# Designing a minibinder against a heavy-metal-associated domain

The target is a heavy-metal-associated domain-containing protein from Leptothrix ochracea, and the sequence used here may be a single domain of it. The site combines loops with parts of the neighboring helices.

Target sequence: MTALIELTLPDMNCGHCVATITRVLTEQDPEARIEPDLTTKRVRFTTQLNEASLRSLLDDEGFTPA

Starting binder, 84 residues: SPVSPRKLEAMVRNFIAQIMDNGGDVGDKREEFIEMLRASLERQGVSPEDAKEMFKRVAKEDKEAKKAAEIAIELAEAYMARLQ

Predicted starting complex, target first:
Amino acid sequence: MTALIELTLPDMNCGHCVATITRVLTEQDPEARIEPDLTTKRVRFTTQLNEASLRSLLDDEGFTPA
Amino acid sequence: SPVSPRKLEAMVRNFIAQIMDNGGDVGDKREEFIEMLRASLERQGVSPEDAKEMFKRVAKEDKEAKKAAEIAIELAEAYMARLQ
């Protein structure tokens, strides 16, 4: 059920952005793990959400994935 | 599809937060922030006019974000001027 999903989030440019992404994801999946890279804008997500649901969640928060 | 008011506010506040994280100003990164705004608006389907109006709303309603929101307004205006 848990999957590793890697996405590029071009609008993730600061620690506040990481905190927001973390909060909205853990509200949906409390066991989720997030490994952000602010230099590359890539994020490795370990989550029970499928990729489509994850993309929609991020898009709604203004972090439309590439 | 049109961007919901909620997504528009989230997007705008994310941009404001980036200015605040940069020390509350853009400094010598002005062009970098304008390009970041342009790319974000295009990616998310938001007009610079709608973004500017939301920056103004945040500047009026959020005292802590006001200065950064006012800088964001100036950047949006600079971007719009380049479109003409």
């Amino acid at each position: 059920m848990t999957a590793l999903i890697e996405l590029t989030l071009p609008d993730m440019n600061c620690g506040h952005c990481v905190a927001t992404i973390t909060r909205v994801l853990t509200e949906q999946d409390p066991e989720a793990r997030i490994e952000p890279d602010l230099t590359t804008k890539r994020v490795r997500f370990t989550t029970q959400l499928n990729e489509a649901s994850l993309r929609s969640l991020l898009d709604d928060e203004g972090f439309t994935p590439a | 599809s049109p961007v919901s008011p909620r997504k528009l506010e989230a997007m705008v506040r994310n941009f404001i937060a980036q200015i605040m994280d940069n020390g509350g100003d853009v400094g010598d990164k002005r062009e970098e922030f304008i390009e970041m705004l342009r790319a974000s608006l295009e990616r998310q389907g938001v007009s610079p006019e709608d973004a500017k109006e939301m920056f103004k709303r945040v500047a009026k309603e959020d005292k802590e974000a006001k200065k950064a929101a006012e800088i964001a307004i100036e950047l949006a205006e600079a971007y719009m001027a380049r479109l003409q």

On the target, one part of the site runs from P10 to C17 and the other from D59 to T64. The binder faces them with its helices 1 and 2. All structures and changes in binding described here are predictions, and none has been measured.

Each step applies several swaps to the template, meaning the best design so far, and is judged against it. Swaps are always in the binder.

## 1. K7V and R43E

K7, in helix 1, forms a salt bridge with target D59. R43, in helix 2, forms another with target D11 and rests against P10 and T64.

The variant is predicted to bind far more weakly, so the starting design remains the template. No reliable bound arrangement emerges. A likely reason is that both positive charges disappear, while glutamate brings a negative one toward target D11.

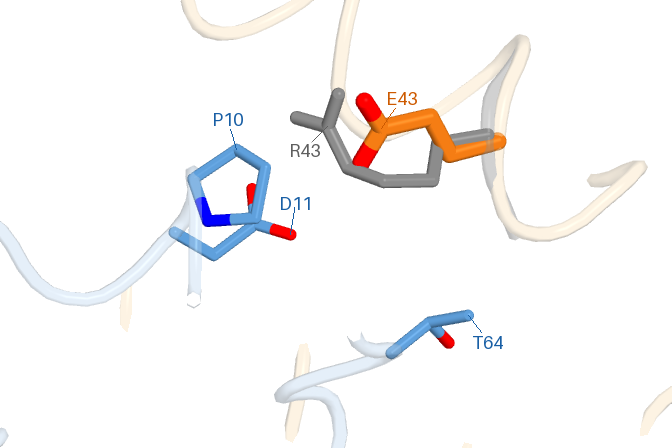
R43E laid onto the template's pose near target P10, D11 and T64, with the old side chain gray, the new one orange and target residues blue. These views use one predicted model apiece and draw its polar contacts as dashes; a bond that most other predictions lack is treated as absent in the text.

## 2. D21E and K52Y

D21, in helix 1, lies against target C14. K52, in helix 3, has no consistent contact with the target.

Predicted affinity increases, and both swaps enter the template. E21 still touches target C14 and adds hydrogen bonds to the backbone of G15 and H16, while Y52 stays out of the interface. Glutamate's extra methylene plausibly lets its carboxylate reach those backbone NH groups, although its effect cannot be separated from that of K52Y.

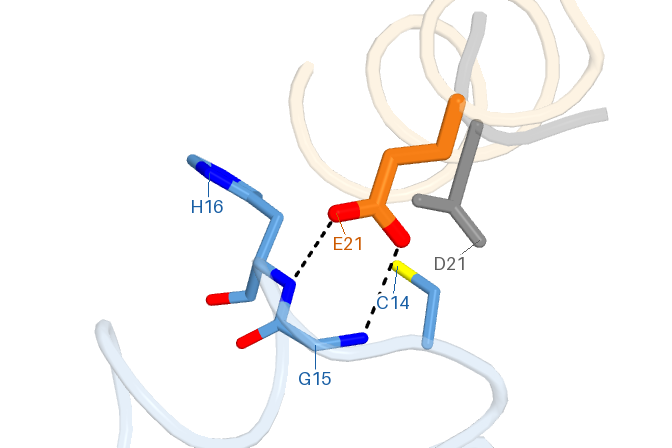
D21E beside target C14, G15 and H16.

## 3. K7N, N14L, Q18D and S40P

In this template, K7 pairs with target D59, touches D60 and G62, and hydrogen-bonds to T64. N14 bonds to the target's E61 backbone and meets F63. Q18 bonds to target N13 and touches C14, and S40 bonds to target D11.

The combination is computed to be strongly unfavorable and is dropped. The binder cannot be placed with confidence. Lost hydrogen bonds could be responsible, as could a proline distorting helix 2.

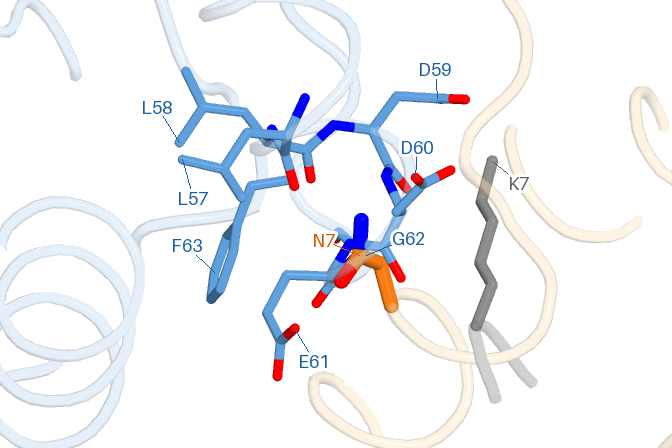
K7N laid onto the template's pose, with target L57 through F63.

## 4. R6K and R43E

R6, in helix 1, forms a salt bridge with target E61 and a hydrogen bond to the D60 backbone. R43 pairs with target D11 and leans on P10.

This variant comes out far behind in the prediction, with no trustworthy pose. Lysine keeps the charge at position 6 but has less reach, and E43 probably repels target D11.

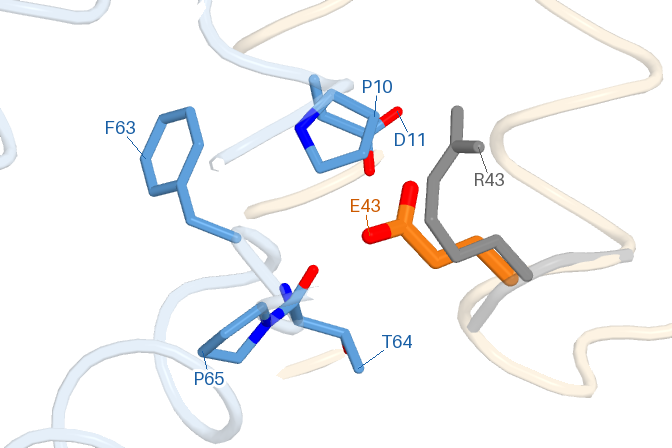
R43E laid onto the template's pose near target P10, D11 and T64.

## 5. R6E, A10L, Q18E and Q44H

R6 engages target D60 and E61, A10 sits against target E61, and Q18 contacts target N13 and C14. Q44, in helix 2, links both parts of the site by hydrogen-bonding to target D11 and the G62 backbone.

Predicted affinity decreases sharply, and the template stands. The complex is too uncertain to yield contacts. Added negative charge may suit this acidic site poorly, and leucine may crowd the space that alanine fills.

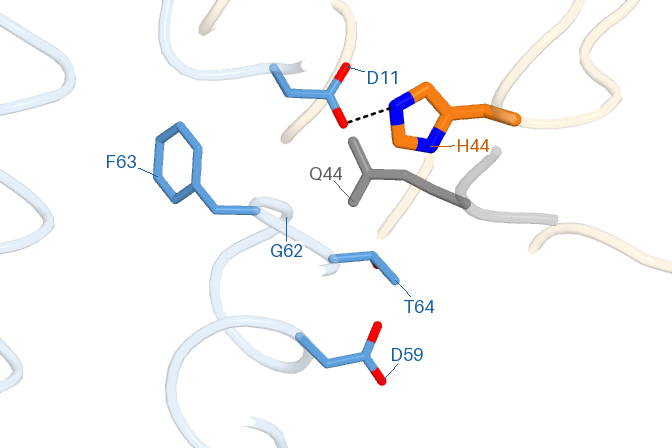
Q44H with target D11, G62, F63 and T64.

## 6. M36N and Q44Y

Both swaps fall in helix 2, where M36 lies against target N13 and Q44 spans target D11 and G62.

The pair is computed to be highly unfavorable and is not kept. With no dependable pose, the cause is unclear. Asparagine is shorter and more polar than methionine, and tyrosine presents its polar group quite differently from glutamine.

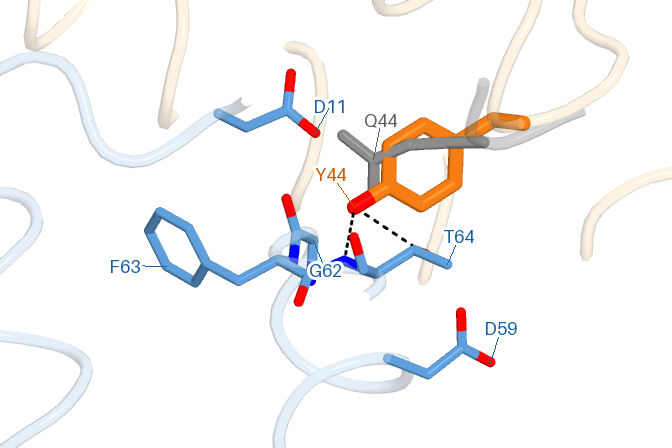
Q44Y near target D11, D59 and G62 through T64.

## 7. Q18G and K63P

Q18, in helix 1, hydrogen-bonds to target N13 and lies against both N13 and C14. Binder K63, in helix 4, makes no lasting target contact.

The variant is predicted to bind more tightly and becomes the template. G18 only grazes target C14, and P63 stays off the interface. The contacts do not explain the gain, especially as glycine and proline usually destabilize helices. The result does suggest that the bond from Q18 is dispensable.

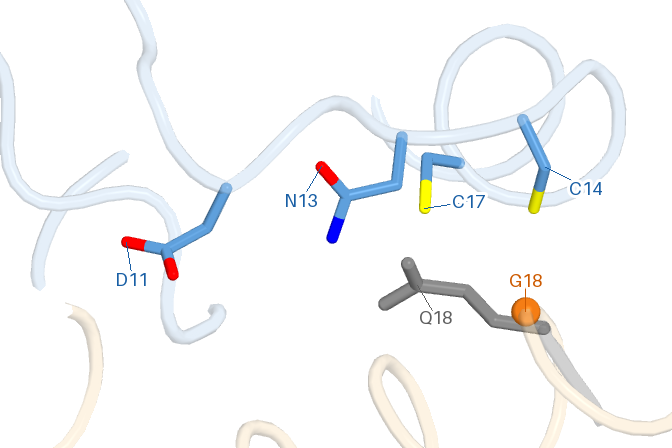
Q18G with target D11, N13, C14 and C17.

## 8. R6E and A10Y

These positions sit one turn apart on helix 1. R6 pairs with target E61 and bonds to the D60 backbone, while A10 touches that same glutamate.

Predicted affinity decreases greatly, leaving the template unchanged. E6 makes no stable contact, and Y10 rests on target E61. Binder K7 gains a bond to the target's D59 backbone, but N14 loses its bond to the E61 backbone. Charge repulsion and a bulky ring may together shift the helix.

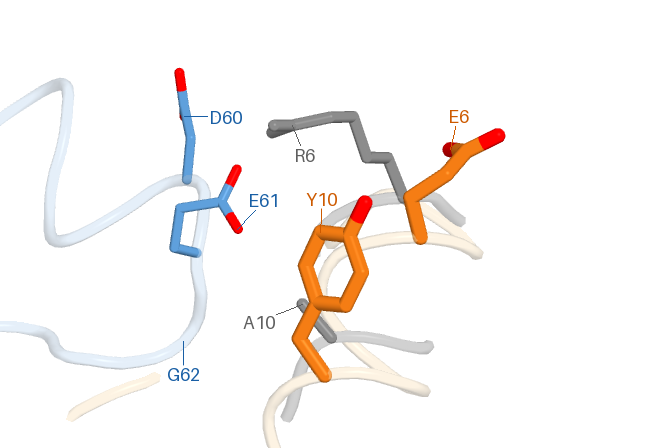
A10Y and R6E facing target D60, E61 and G62.

## 9. R43V and Q44T

R43 pairs with target D11 and touches P10. In the current template, Q44 hydrogen-bonds to target D11, T64 and the G62 backbone.

The variant is predicted to bind much more weakly and is set aside. Its position on the target is unresolved. Valine and threonine are probably too short to maintain the network around target D11, and such beta-branched residues also tend to weaken helices.

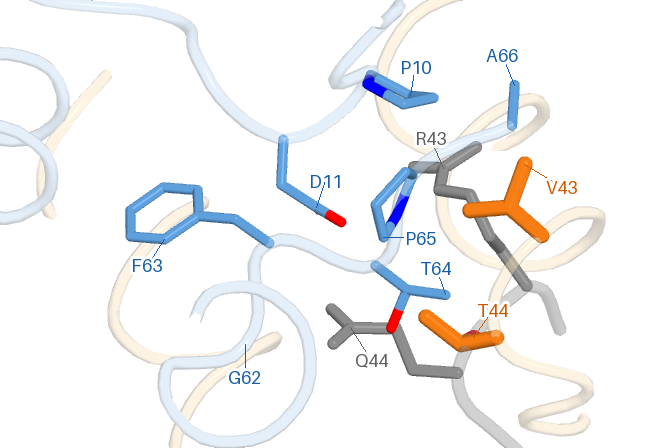
R43V and Q44T near target P10, D11 and G62 through A66.

## 10. R6Y and N14L

R6 holds target E61 by a salt bridge and the D60 backbone by a hydrogen bond. N14 bonds to the target's E61 backbone and touches F63.

In the prediction, this pair comes out well behind the template. Y6 touches and hydrogen-bonds to target E61, and L14 nestles among target C17, G62 and F63. These contacts apparently cannot make up for the missing salt bridge and backbone bonds.

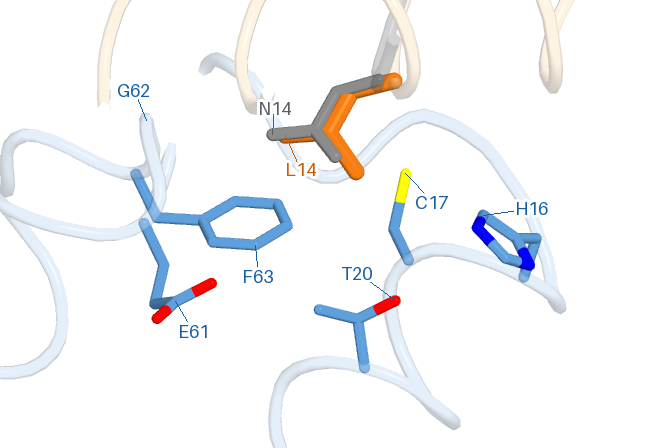
N14L among target H16, C17, E61, G62 and F63.

## 11. K7Y and R43N

K7 forms a salt bridge with target D59 and a hydrogen bond with T64. R43 contacts target D11 and P10.

The change is computed to be very unfavorable, and no convincing complex forms in the model. Unlike step 1, this step adds no acid, which suggests that neutral replacements at these two positions are already costly.

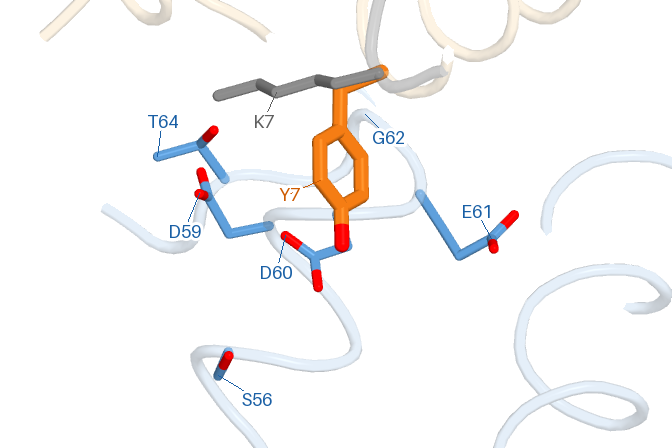
K7Y laid onto the template's pose near target D59, D60 and T64.

## 12. R6Q, K7R, M36F and S40N

R6 and K7 form salt bridges with target E61 and D59, respectively. M36 touches target N13, and S40 hydrogen-bonds to target D11.

Predicted affinity decreases steeply, so none of these swaps is kept. The binder's placement is uncertain. Glutamine cannot form the salt bridge that R6 makes, and the larger side chains elsewhere may fit poorly, but their effects cannot be told apart.

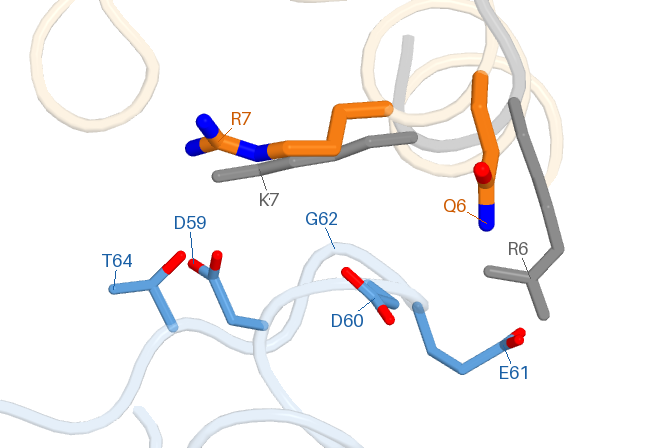
K7R and R6Q beside target D59 through G62 and T64.

## 13. E9A, A17M, F33Q and M54E

A17, in helix 1, touches target H16. E9, F33 and M54, in helices 1, 2 and 3 respectively, have no regular target partners.

This variant comes out ahead in the prediction, and all four swaps are carried forward. M17 lies against target H16, and the other new residues remain outside the interface. Binder M36 loses contact with target N13, and Q44 loses its bond to target T64. Methionine may cover more of the histidine ring, though the other swaps could contribute indirectly.

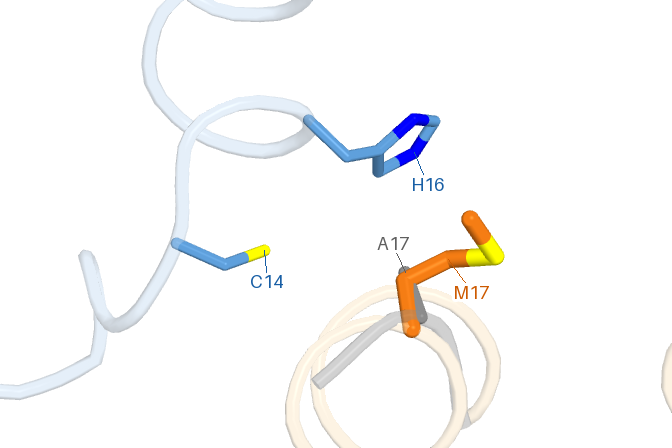
A17M next to target C14 and H16.

## 14. R6K and Q44Y

R6 pairs with target E61 and bonds to the D60 backbone. Q44 hydrogen-bonds to target D11 and the G62 backbone.

The design is predicted to bind far more weakly, and the template stays. K6 only brushes target D60 and E61. Y44 bonds to target D11 and the backbone of G62, F63 and T64. Binder N14 gains a bond to the target's G62 backbone, while R43 loses touch with target T64. The added bonds evidently do not compensate, perhaps because lysine cannot reproduce the grip of arginine's guanidinium group.

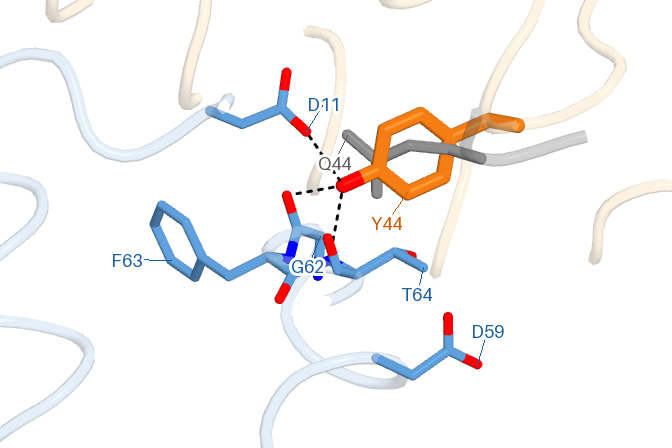
Q44Y with target D11, G62, F63 and T64.

## 15. M11H and R43Q

M11, in helix 1, makes only glancing contact with target G62. R43 forms its salt bridge with target D11 and lies against P10 and T64.

These swaps are computed to be strongly unfavorable, and the model offers no firm pose. Glutamine can hydrogen-bond but carries no charge, so loss of the salt bridge is a plausible cause. Binder H11 may add to the cost.

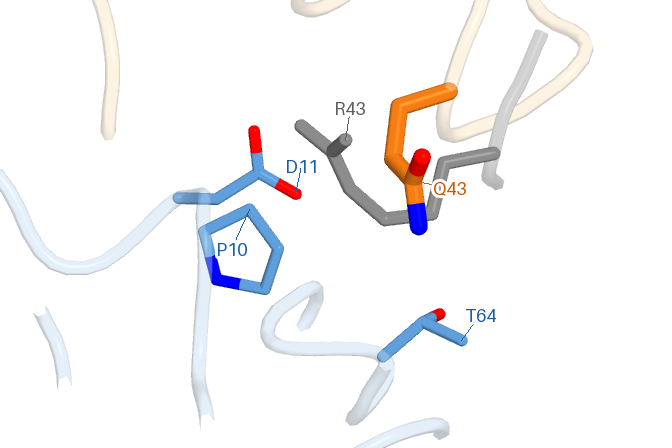
R43Q beside target P10, D11 and T64.

## 16. E21Y and S40H

E21 touches target C14 and hydrogen-bonds to the backbone of G15 and H16. S40 bonds to target D11.

Predicted affinity decreases by a wide margin, and neither swap is retained. Y21 lies against target C14 and H16 without the backbone bonds, while H40 touches and still bonds to target D11. At target T64, binder Q44 gains a hydrogen bond and R43 loses contact. Loss of the carboxylate at position 21 is a likely cause, consistent with step 2, though histidine's bulk may matter too.

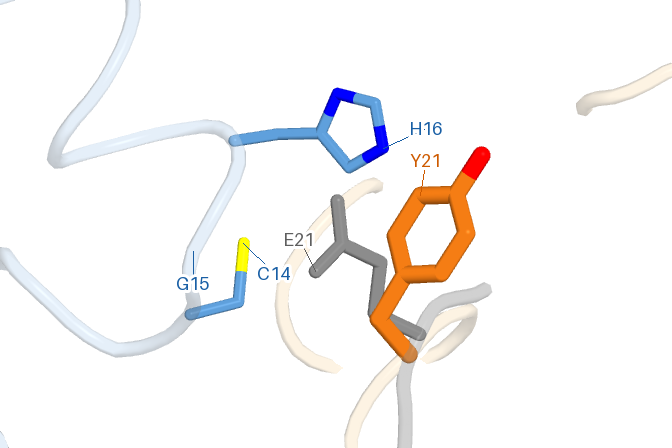
E21Y with target C14, G15 and H16.

## 17. K7H, A10G, M11Q and N14S

All four swaps lie in helix 1. K7 engages target D59 and T64, A10 touches target E61, and M11 skims target G62. N14 contacts the target's E61 backbone and F63.

The variant comes out far behind in the prediction, with no clear binding geometry. Histidine is mostly uncharged at neutral pH, serine has less reach than asparagine, and glycine loosens helices, so several losses may add up.

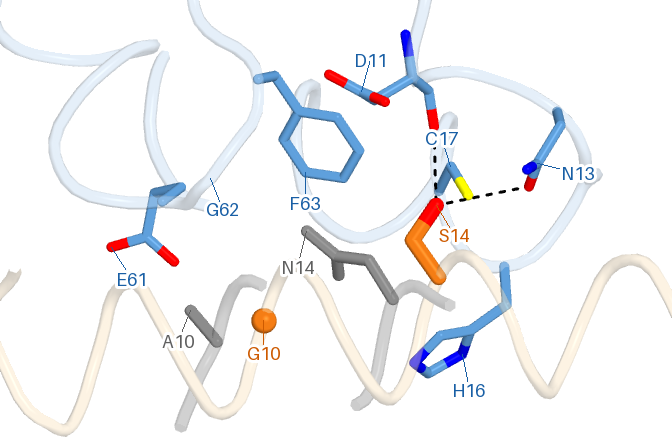
N14S and A10G near target C17, E61, G62 and F63.

## 18. N14A and R43L

N14 bonds to the target's E61 backbone and rests against F63. R43 pairs with target D11 and touches P10 and T64.

This design is predicted to bind much more weakly and is discarded. Its bound position is unreliable. Alanine and leucine both suit helices, so missing polar contacts seem a likelier explanation than a damaged fold.

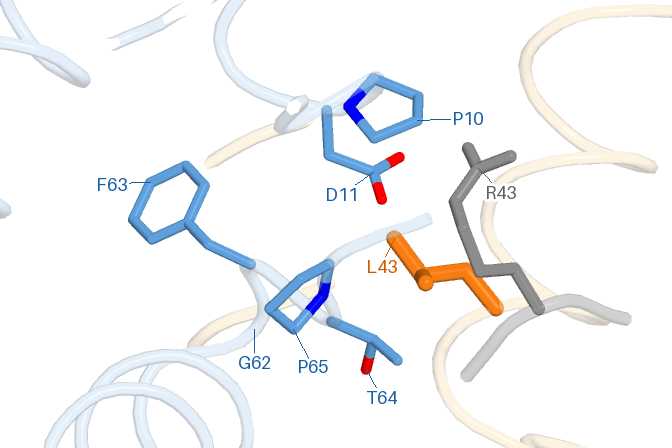
R43L laid onto the template's pose near target P10, D11 and T64.

## 19. R6E and M11F

R6 bonds to the target's D60 backbone and pairs with E61, while M11 lightly touches target G62.

The pair is computed to be unfavorable, though less severely than the earlier combinations containing R6E, and the template is retained. Neither new residue holds a target contact, but binder N22 gains a hydrogen bond to the target's N13 backbone. That bond might partly offset the charge reversal.

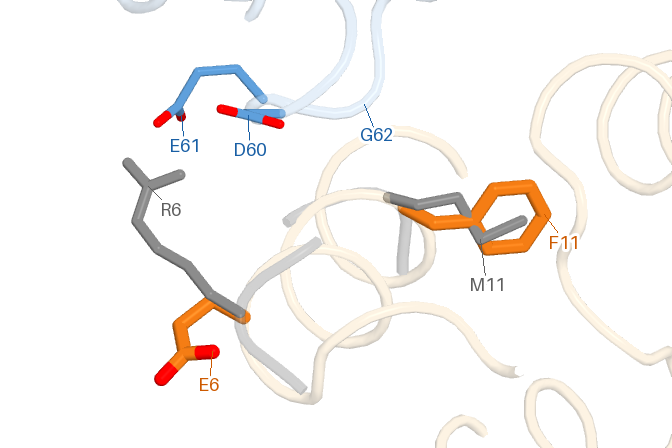
R6E and M11F with target D60, E61 and G62.

## The resulting design

The best design is the one from step 13, carrying E9A, A17M, Q18G, D21E, F33Q, K52Y, M54E and K63P. It is predicted to bind far more tightly than the starting binder, and its interface is modelled with confidence.

Final sequence: SPVSPRKLAAMVRNFIMGIMENGGDVGDKREEQIEMLRASLERQGVSPEDAYEEFKRVAKEDPEAKKAAEIAIELAEAYMARLQ

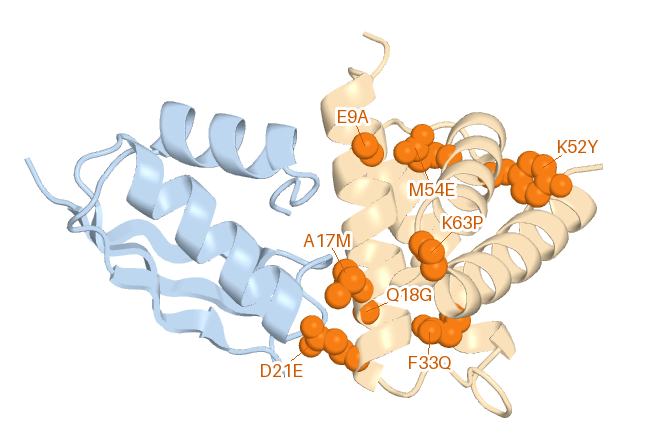
The whole final complex, with the target pale blue, the binder pale orange and side chains that differ from the start as orange spheres.

## What this target wants from a binder

Every step combines swaps, so preferences at single positions are inferences. The predictions favor positive side chains facing the target's acids: binder R6 at E61, K7 at D59 and R43 at D11. Every variant replacing R43 lacks a reliable pose, and variants with even lysine at position 6 fall far behind.

They also favor polar groups of suitable length. Binder N14 and Q44 offer amides to the target backbone at E61 and G62, while S40 and Q44 bond to target D11. Glutamate at binder position 21 reaches the target's G15 and H16 backbone, which aspartate and tyrosine do not. Around these bonds, the favored design has a small alanine at position 10 and a methionine at 17 against target H16, and it needs no side chain at 18.

The predictions argue against acids at binder positions 6 and 43, neutral replacements for the salt bridges, proline at 40, and bulky rings at 10, 21, 40 or 44. They favor preserving the charge pairs and backbone hydrogen bonds over trading them for additional nonpolar contact.